Q: The target is the bacterial UPF0102 protein A3F13_00320, or possibly one domain of it: MSVDLEKNTVVIGNLAEEDACQFLKKQGLIFVEKNFTVYDQNGKKNGEIDLIMRDGDYHVFIEVKTRSNPNYGNSLEMISKQKIARIIRTATRFLQHGDLLDNTYCRFDVIGISQSLEKPNTQTITWIKDAFQVQY

The starting design is a 91-residue minibinder: MAEKLSNEELLEKMDEALDKDDFKAFADLYKEYLKSTGSKGNANFFIRAAAFVIVSEEDEEIREKLSDGSFKSEEEMLEAGNKATDAVLEQ

Predicted complex (target, then binder):
């Protein structure tokens, strides 16, 4: 609708997550939620998941990573163990709120987005499916 | 005799562990939570994720790569996760 999004620096910071969402929709996944956040008893953020989608019987919890340093040799910035642990706890809260703990399958995916310095507006998207393979 | 925590107490202790960046404690509590709930639906996802955290706490090379996000390829990251899962499931 509005093209003003490209003029807002805050919106520029959110483009990677929207690009990941659109890419995954093209792969057949169904959007559920973006930036799901849990807070502690003091109202402070205690965890966040960038993107949640459905792939058939799976709820897919997705971390979106962008290349912020052009000196990296690969296209993907890896996830810290602190982030992984917070994702686990936050995904658990999401499933509890929805009464889904025993009613859905889950997996964790990573989307890496690299921007080309040679070709502006060109992105490379890398999709790591099922980084903690969940089998039942 | 070891103290037995309710499911709600386990979740609260996990939050406390994360606030302290005590990932070993977090992973141990999460394994206990899964055992105590009898959950069958998502047990493998949470066990595998917790295993990855536990192994990264004990494997210095994996710990450093997870902390600074420096796996050299997606293949390397997937392999580390699989090895972590195998190590925990053998226990």
């Amino acid at each position: 609708m509005s093209v003003d999004l490209e003029k807002n620096t805050v919106v520029i910071g959110n483009l990677a997550e929207e690009d990941a969402c659109q890419f995954l929709k093209k792969q057949g996944l169904i959007f559920v939620e973006k930036n799901f956040t849990v807070y502690d008893q003091n109202g402070k953020k205690n965890g966040e998941i960038d993107l949640i989608m459905r792939d058939g019987d799976y709820h897919v919890f997705i971390e979106v990573k962008t290349r912020s340093n052009p000196n990296y040799g690969n296209s993907l910035e890896m996830i810290s163990k602190q982030k992984i642990a917070r994702i686990i706890r936050t995904a658990t809260r999401f499933l509890q709120h929805g009464d889904l703990l025993d009613n859905t399958y889950c997996r964790f995916d990573v989307i890496g987005i690299s921007q080309s310095l040679e070709k502006p507006n060109t992105q490379t998207i890398t999709w790591i499916k099922d980084a903690f393979q969940v089998q039942y | 005799m070891a103290e037995k925590l309710s499911n709600e107490e386990l979740l609260e202790k996990m939050d406390e562990a994360l606030d302290k960046d005590d990932f070993k404690a977090f992973a141990d509590l999460y394994k206990e939570y899964l055992k105590s709930t009898g959950s069958k639906g998502n047990a493998n996802f949470f066990i595998r994720a917790a295993a990855f955290v536990i192994v990264s706490e004990e494997d210095e090379e994996i710990r450093e790569k997870l902390s600074d996000g420096s796996f050299k390829s997606e293949e390397e990251m997937l392999e580390a996760g699989n090895k972590a899962t195998d190590a925990v499931l053998e226990q």

How does it sit on the target?

A: It has no dependable placement at the outset. All structures and outcomes here are computed, so treat them as plausible predictions that no measurement has checked.

Q: What impact does the binder mutation D15E have on binding strength?

A: Predicted binding strength increases, and this variant becomes the running best. With Asp15 there is no settled complex to inspect, whereas Glu15, in helix 1, lies against the target's Arg93 and forms a salt bridge. The extra methylene probably brings the negative charge within reach.

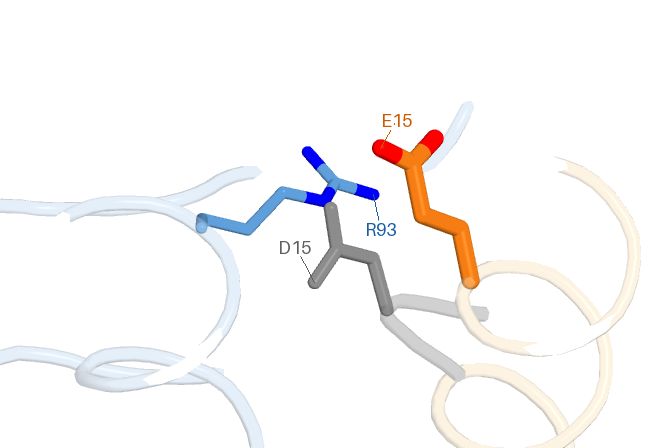
D15E near target Arg93, with the old binder laid onto the new pose, the old side chain gray, the new one orange and the target blue. The close-ups each come from a single predicted structure, whose polar contacts are dashed; the text follows the consensus of the predictions, so the two can differ.

Q: Is Y30F+N42A likely to hurt the interaction?

A: Yes, it likely hurts badly, leaving no reliable pose. Tyr30 in binder helix 2 normally touches target Leu101 and hydrogen-bonds to its backbone, while Asn42 in helix 3 bonds to the target backbone at Leu101, Thr104 and Cys106. Neither new side chain can make such bonds, though the two effects cannot be separated.

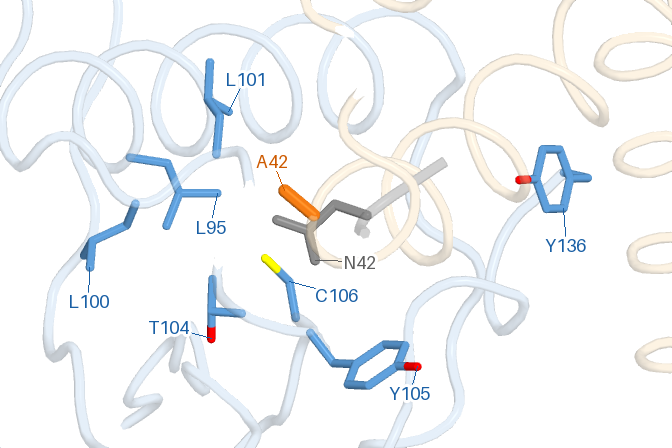
N42A beside target residues including Leu101, Thr104 and Cys106.

Q: Would F26I+N42F+F45Y+E57I count as affinity-maturing?

A: No, predicted affinity erodes sharply, and the placement becomes uncertain. In the running best, Phe26 in helix 2 rests on target Ile88. In helix 3, Asn42 bonds to the target backbone, Phe45 nestles among target Phe61, Phe108 and Phe132, and Glu57 pairs with target Lys81. Disturbing any of these could be responsible.

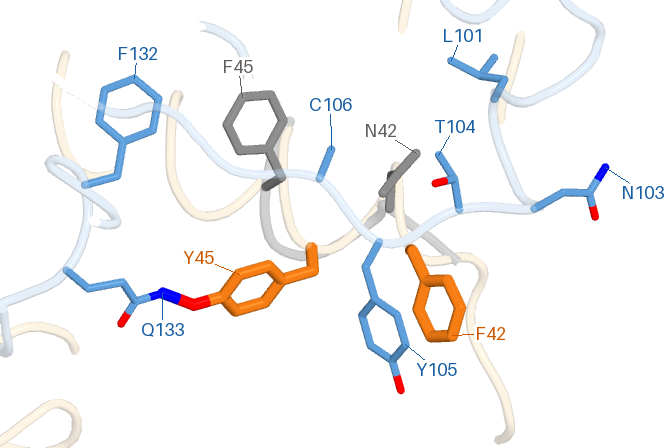
N42F and F45Y with target residues including Leu101, Thr104, Cys106 and Phe132.

Q: How should A49V rank against the running best?

A: Far below it in predicted binding. The binder's Ala49, in helix 3, fits against target Ile88 and Phe132, and valine yields no convincing complex. The space probably suits a methyl group but not a branched side chain.

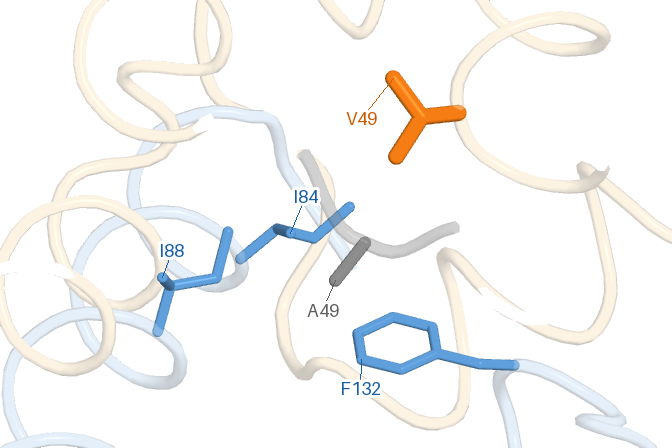
A49V laid onto the earlier pose, beside target Ile84, Ile88 and Phe132.

Q: How does binding shift, if at all, with N44K?

A: It is predicted to shift steeply downward, with no settled pose. The binder's Asn44, in helix 3, has no consistent target contact to lose, so the contacts do not explain this.

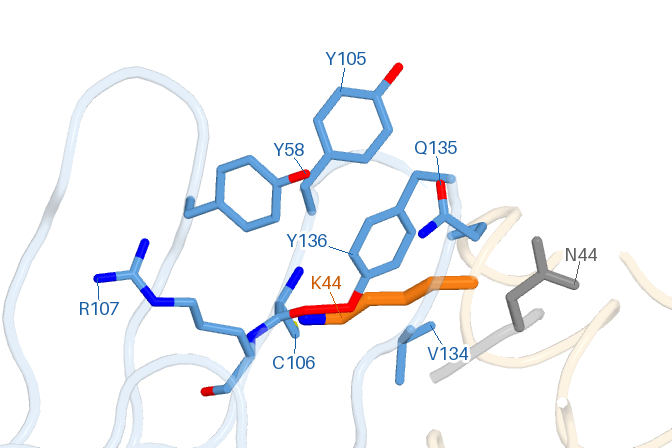
N44K laid onto the earlier pose, near target residues including Arg107, Gln135 and Tyr136.

Q: What does A49I do to the strength of the complex?

A: It greatly weakens the modelled complex, which loses its defined arrangement. Like valine, isoleucine adds branched bulk where the binder's Ala49 meets target Ile88 and Phe132, again suggesting crowding.

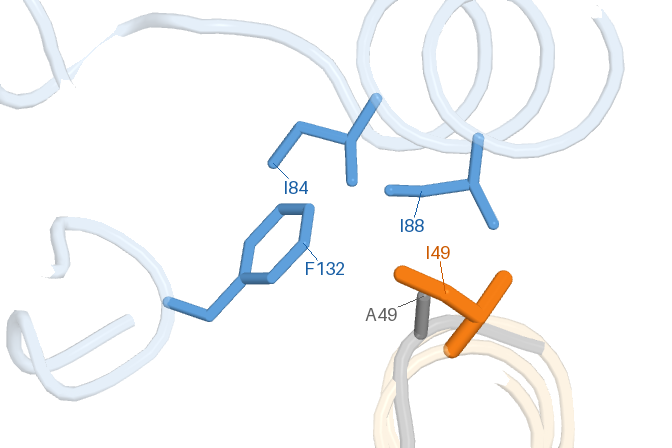
A49I with target Ile84, Ile88 and Phe132.

Q: What is the impact of F26Y?

A: Predicted binding strength increases greatly, so F26Y joins D15E in the running best. The ring in binder helix 2 still rests on target Ile88, and its new hydroxyl hydrogen-bonds to target Thr92, plausibly adding a polar anchor without sacrificing packing. Elsewhere, binder Glu74 gains contact with target Met78, and binder Leu78 with target Ile128 and Ala131.

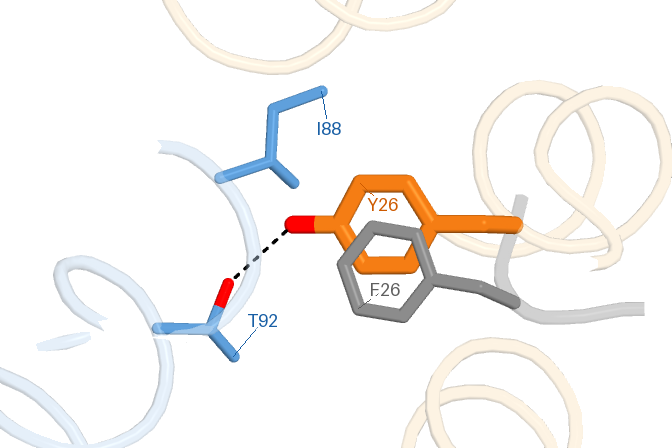
F26Y with target Ile88 and Thr92.

Q: Is L18D+K40R likely to harm the interaction?

A: Yes, probably severely, and no trustworthy pose remains. Leu18 in binder helix 1 leans on target Ile88, while the binder's loop residue Lys40 only grazes target Tyr105. A carboxylate against a hydrophobic surface is the likelier problem, but neither mutation appears alone.

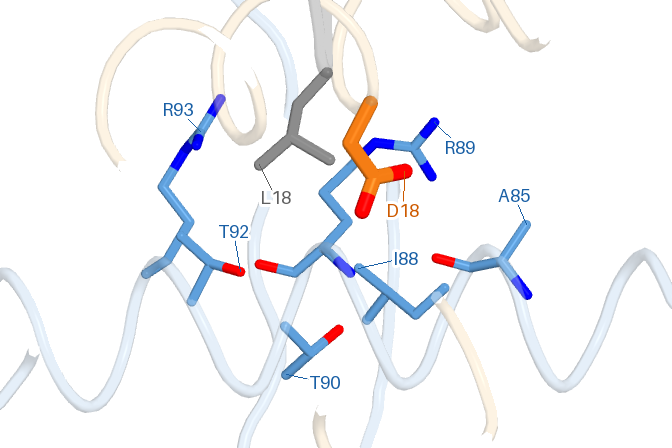
L18D laid onto the earlier pose, near target residues including Ala85, Ile88 and Arg89.

Q: Would Y30I+S39N+G41D+F46G mature affinity?

A: No, computed affinity falls a long way. Phe46 in binder helix 3 covers target Ile88, Ala91, Thr92, Leu95 and Leu101, whereas glycine merely brushes Ile88. The binder's Ile30 loses the contact with target Leu101, and its loop residue Asn39 loses serine's bond to the backbone of target Asp102. Asp41 in helix 3 does settle against target Tyr105, which glycine only skims. Uncovering the hydrophobic patch may matter most, though the effects are entangled.

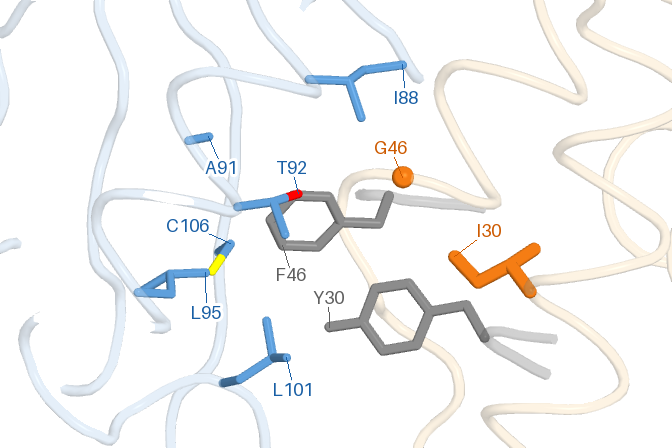
F46G and Y30I with target residues including Ile88, Leu95 and Leu101.

Q: Where does S39D+L78S rank against the running best?

A: Far below it in expected binding. The binder's Asp39 gives up serine's contact with target Asp102, perhaps through charge repulsion. In helix 5, Leu78 spans target Ile128, Ala131 and Val134, while serine keeps only Val134, adding a bond to its backbone. Binder Phe52 also parts from target Ile84 and Phe132. Either mutation could drive the loss.

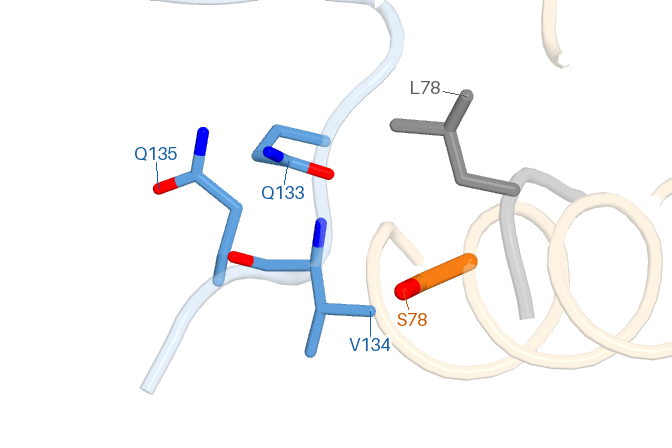
L78S near target Gln133, Val134 and Gln135, with the old binder laid onto the new pose.

Q: Does binding shift with S73F?

A: It shifts far downward in the prediction. The binder's loop residue Ser73 has no lasting contact, and phenylalanine reaches target Leu76. Other contacts rearrange: binder Met77 gains target Ala131 and Phe132, but binder Phe45 loses its packing against that phenylalanine and Arg48 its bond to the same residue's backbone. The new contacts may come at the expense of better ones.

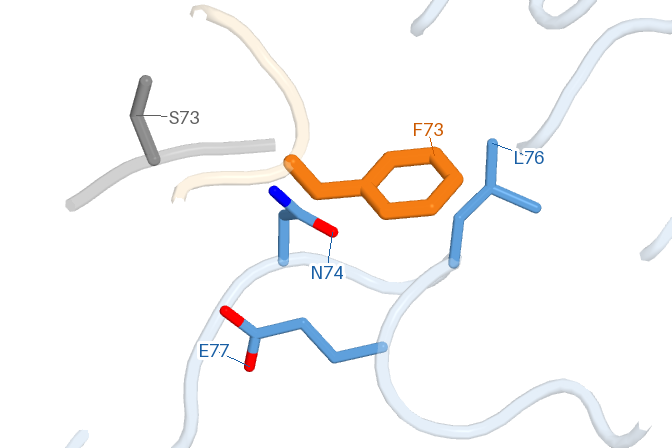
S73F near target Asn74, Leu76 and Glu77, with the old binder laid onto the new pose.

Q: What does N42A+N44K+S56L+L66I do to the complex?

A: It strengthens the predicted complex, and all four mutations enter the running best. Binder Ala42 trades asparagine's bond to target Leu101 for packing, and forms a backbone-to-backbone hydrogen bond with target Thr104. Where binder Asn44 just brushes target Gln133, lysine bonds to the backbone of target Gln135 and lies against Tyr136. Leu56 in helix 3 newly grazes target Lys81 and Ile84, while position 66 in helix 4 still makes no steady contact.

N44K fares badly alone in an earlier design, as does N42A alongside Y30F, so context seems to matter, and no single mutation earns the credit.

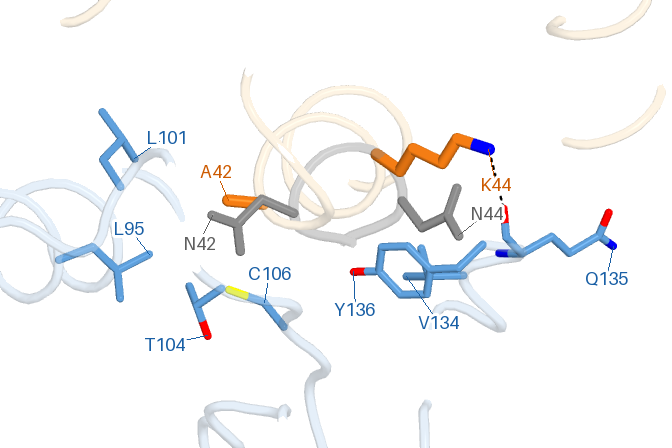
N42A and N44K with target residues including Leu101, Thr104, Gln135 and Tyr136.

Q: How does Y30R affect binding strength?

A: Predicted strength decreases drastically, and the binder cannot be placed reliably. Its Tyr30 now only skims target Leu101, too little contact to explain the drop. The ring might help support the binder's own fold.

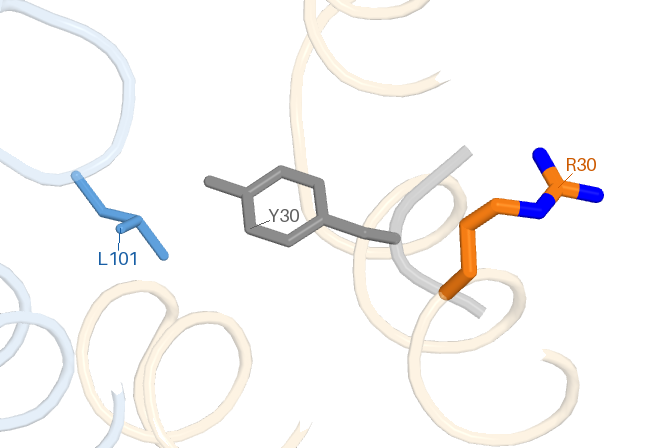
Y30R laid onto the earlier pose, beside target Leu101.

Q: Is D21L+E74L likely to hurt the interaction?

A: No, it is predicted to help, and both mutations carry forward. The binder's loop residue Asp21 has no stable partner, but leucine lies against target Lys81 and Gln82. In helix 5, replacing Glu74 gives up a salt bridge to target Lys65, contact with Met78 and a bond to the Ile79 backbone, in exchange for packing against target Ile79, Val110 and Ile128. Added nonpolar contact plausibly outweighs those losses, though each leucine's share is unknown.

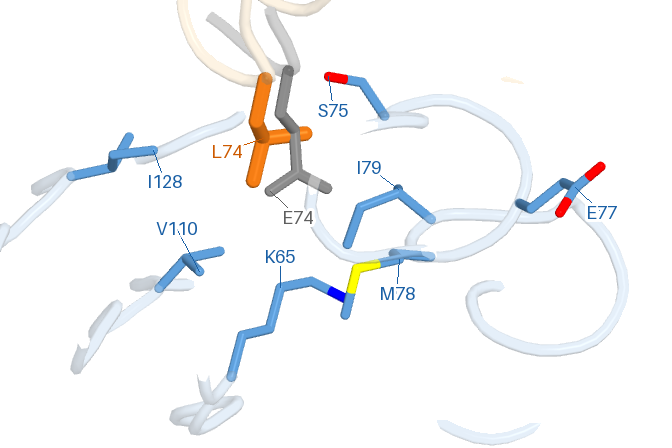
E74L with target residues including Lys65, Ile79, Val110 and Ile128.

Q: Would D19T be an affinity-maturing change?

A: No, expected affinity erodes heavily, and no clear pose survives. Asp19 in binder helix 1 forms a salt bridge with target Arg89, which neutral threonine cannot replace.

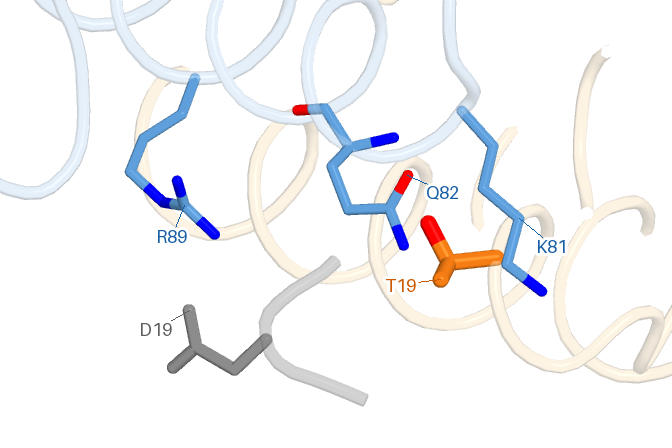
D19T laid onto the earlier pose, near target Lys81, Gln82 and Arg89.

Q: How does D19A rank against the running best?

A: Far below it in predicted binding. The bridge to target Arg89 disappears, and alanine finds no partner. The pose moves, separating binder Lys44 from target Tyr136 and binder Phe45 from target Phe61. Both replacements of Asp19 suggest that its charge helps position the binder.

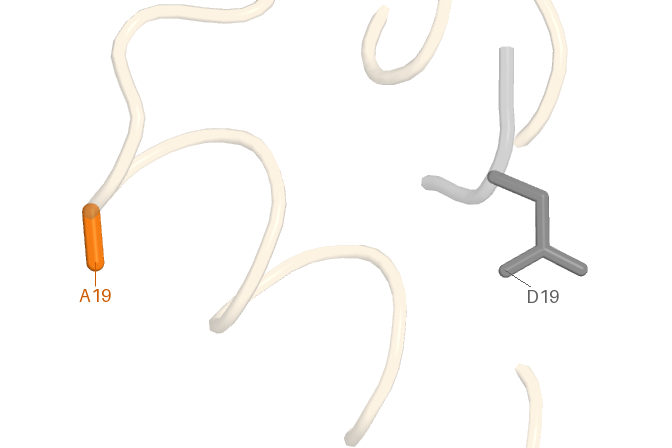
D19A with the old binder laid onto the new pose and no target residue near enough to draw.

Q: How does binding shift, if at all, with A42F+F46H+L74H+N82H?

A: Modelled binding shifts sharply downward, and the pose changes. Binder Phe42 loses the backbone bond to target Thr104 and takes over part of Phe46's patch, while His46 keeps only target Ile88 and a hydrogen bond to Thr92. In helix 5, His74 retains just target Ile128, and His82 loses asparagine's contacts, including a bond to the backbone of target Ala131. Added bulk and polarity may both contribute.

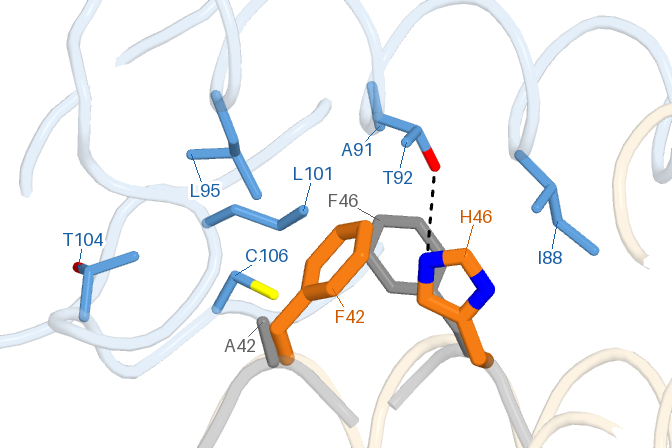
A42F and F46H with target residues including Ile88, Thr92, Leu95 and Leu101.

Q: What does L11E do to the strength of the complex?

A: It weakens the predicted complex greatly, leaving the pose unresolved. Leu11 in binder helix 1 only lightly touches target Gln96 and Leu101, so contacts explain little. A charge may be unwelcome in nonpolar surroundings.

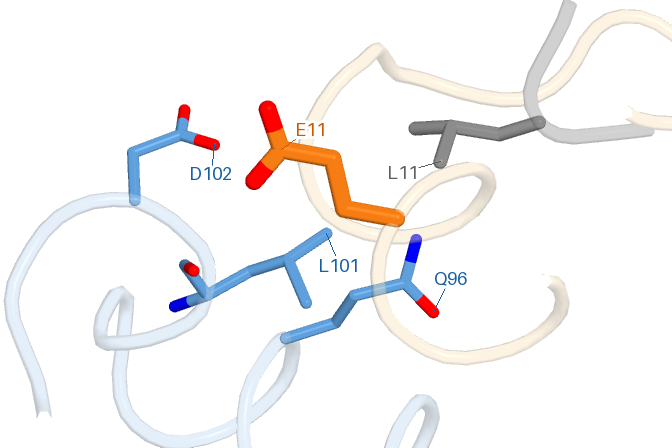
L11E laid onto the earlier pose, near target Gln96, Leu101 and Asp102.

Q: Which design comes out best overall?

A: The one carrying D15E+D21L+F26Y+N42A+N44K+S56L+L66I+E74L, which has a confidently modelled interface and is predicted to bind far better than the start.

Its sequence is: MAEKLSNEELLEKMEEALDKLDFKAYADLYKEYLKSTGSKGAAKFFIRAAAFVIVLEEDEEIREKISDGSFKSLEEMLEAGNKATDAVLEQ

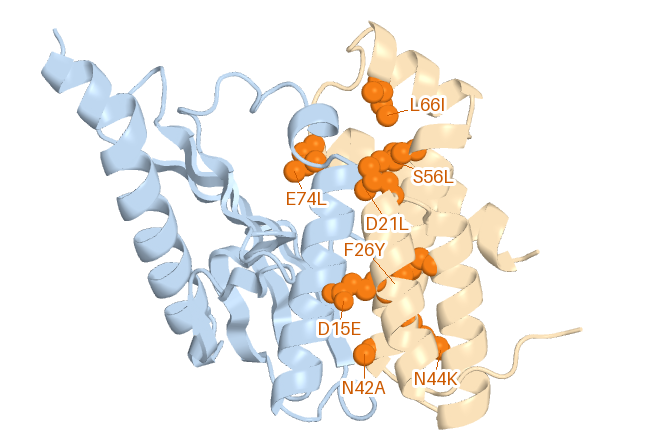
The whole final complex, with the target pale blue, the binder pale orange and side chains that differ from the start as orange spheres.

Q: What does this target want from a binder?

A: The predictions favor a hydrophobic center on binder helix 3. Phe45 sits among target Phe61, Phe108 and Phe132, Phe46 covers the patch around target Ile88 and Leu95, and position 49 stays as small as alanine. The binder's Leu18, Phe23 and Tyr26 also surround target Ile88. Tyrosine at 26 gives the largest predicted gain from one mutation, although its bond to target Thr92 is not evident in the final interface.

Around that center, they favor acidic binder residues, with Glu15, Asp19 and Glu57 facing target Arg93, Arg89 and Lys81 respectively. The first two have support from single mutations. Binder leucines at 74 and 78 cover the nonpolar surface around target Ile128. Hydrogen bonds secure the edges: binder Tyr33 and Ser39 reach target Asp102, and binder Ala42, Arg48 and Asn82 engage the target backbone.

The predictions argue against branched side chains at binder position 49, losing the charge at 19, glutamate at 11, arginine at 30 and phenylalanine at 73. Combined mutations also caution, less directly, against phenylalanine at 42 and against making 18, 46, 74 or 78 polar or tiny. Lysine at 44 is favored only alongside other changes, so each mutation needs judging in the design that carries it.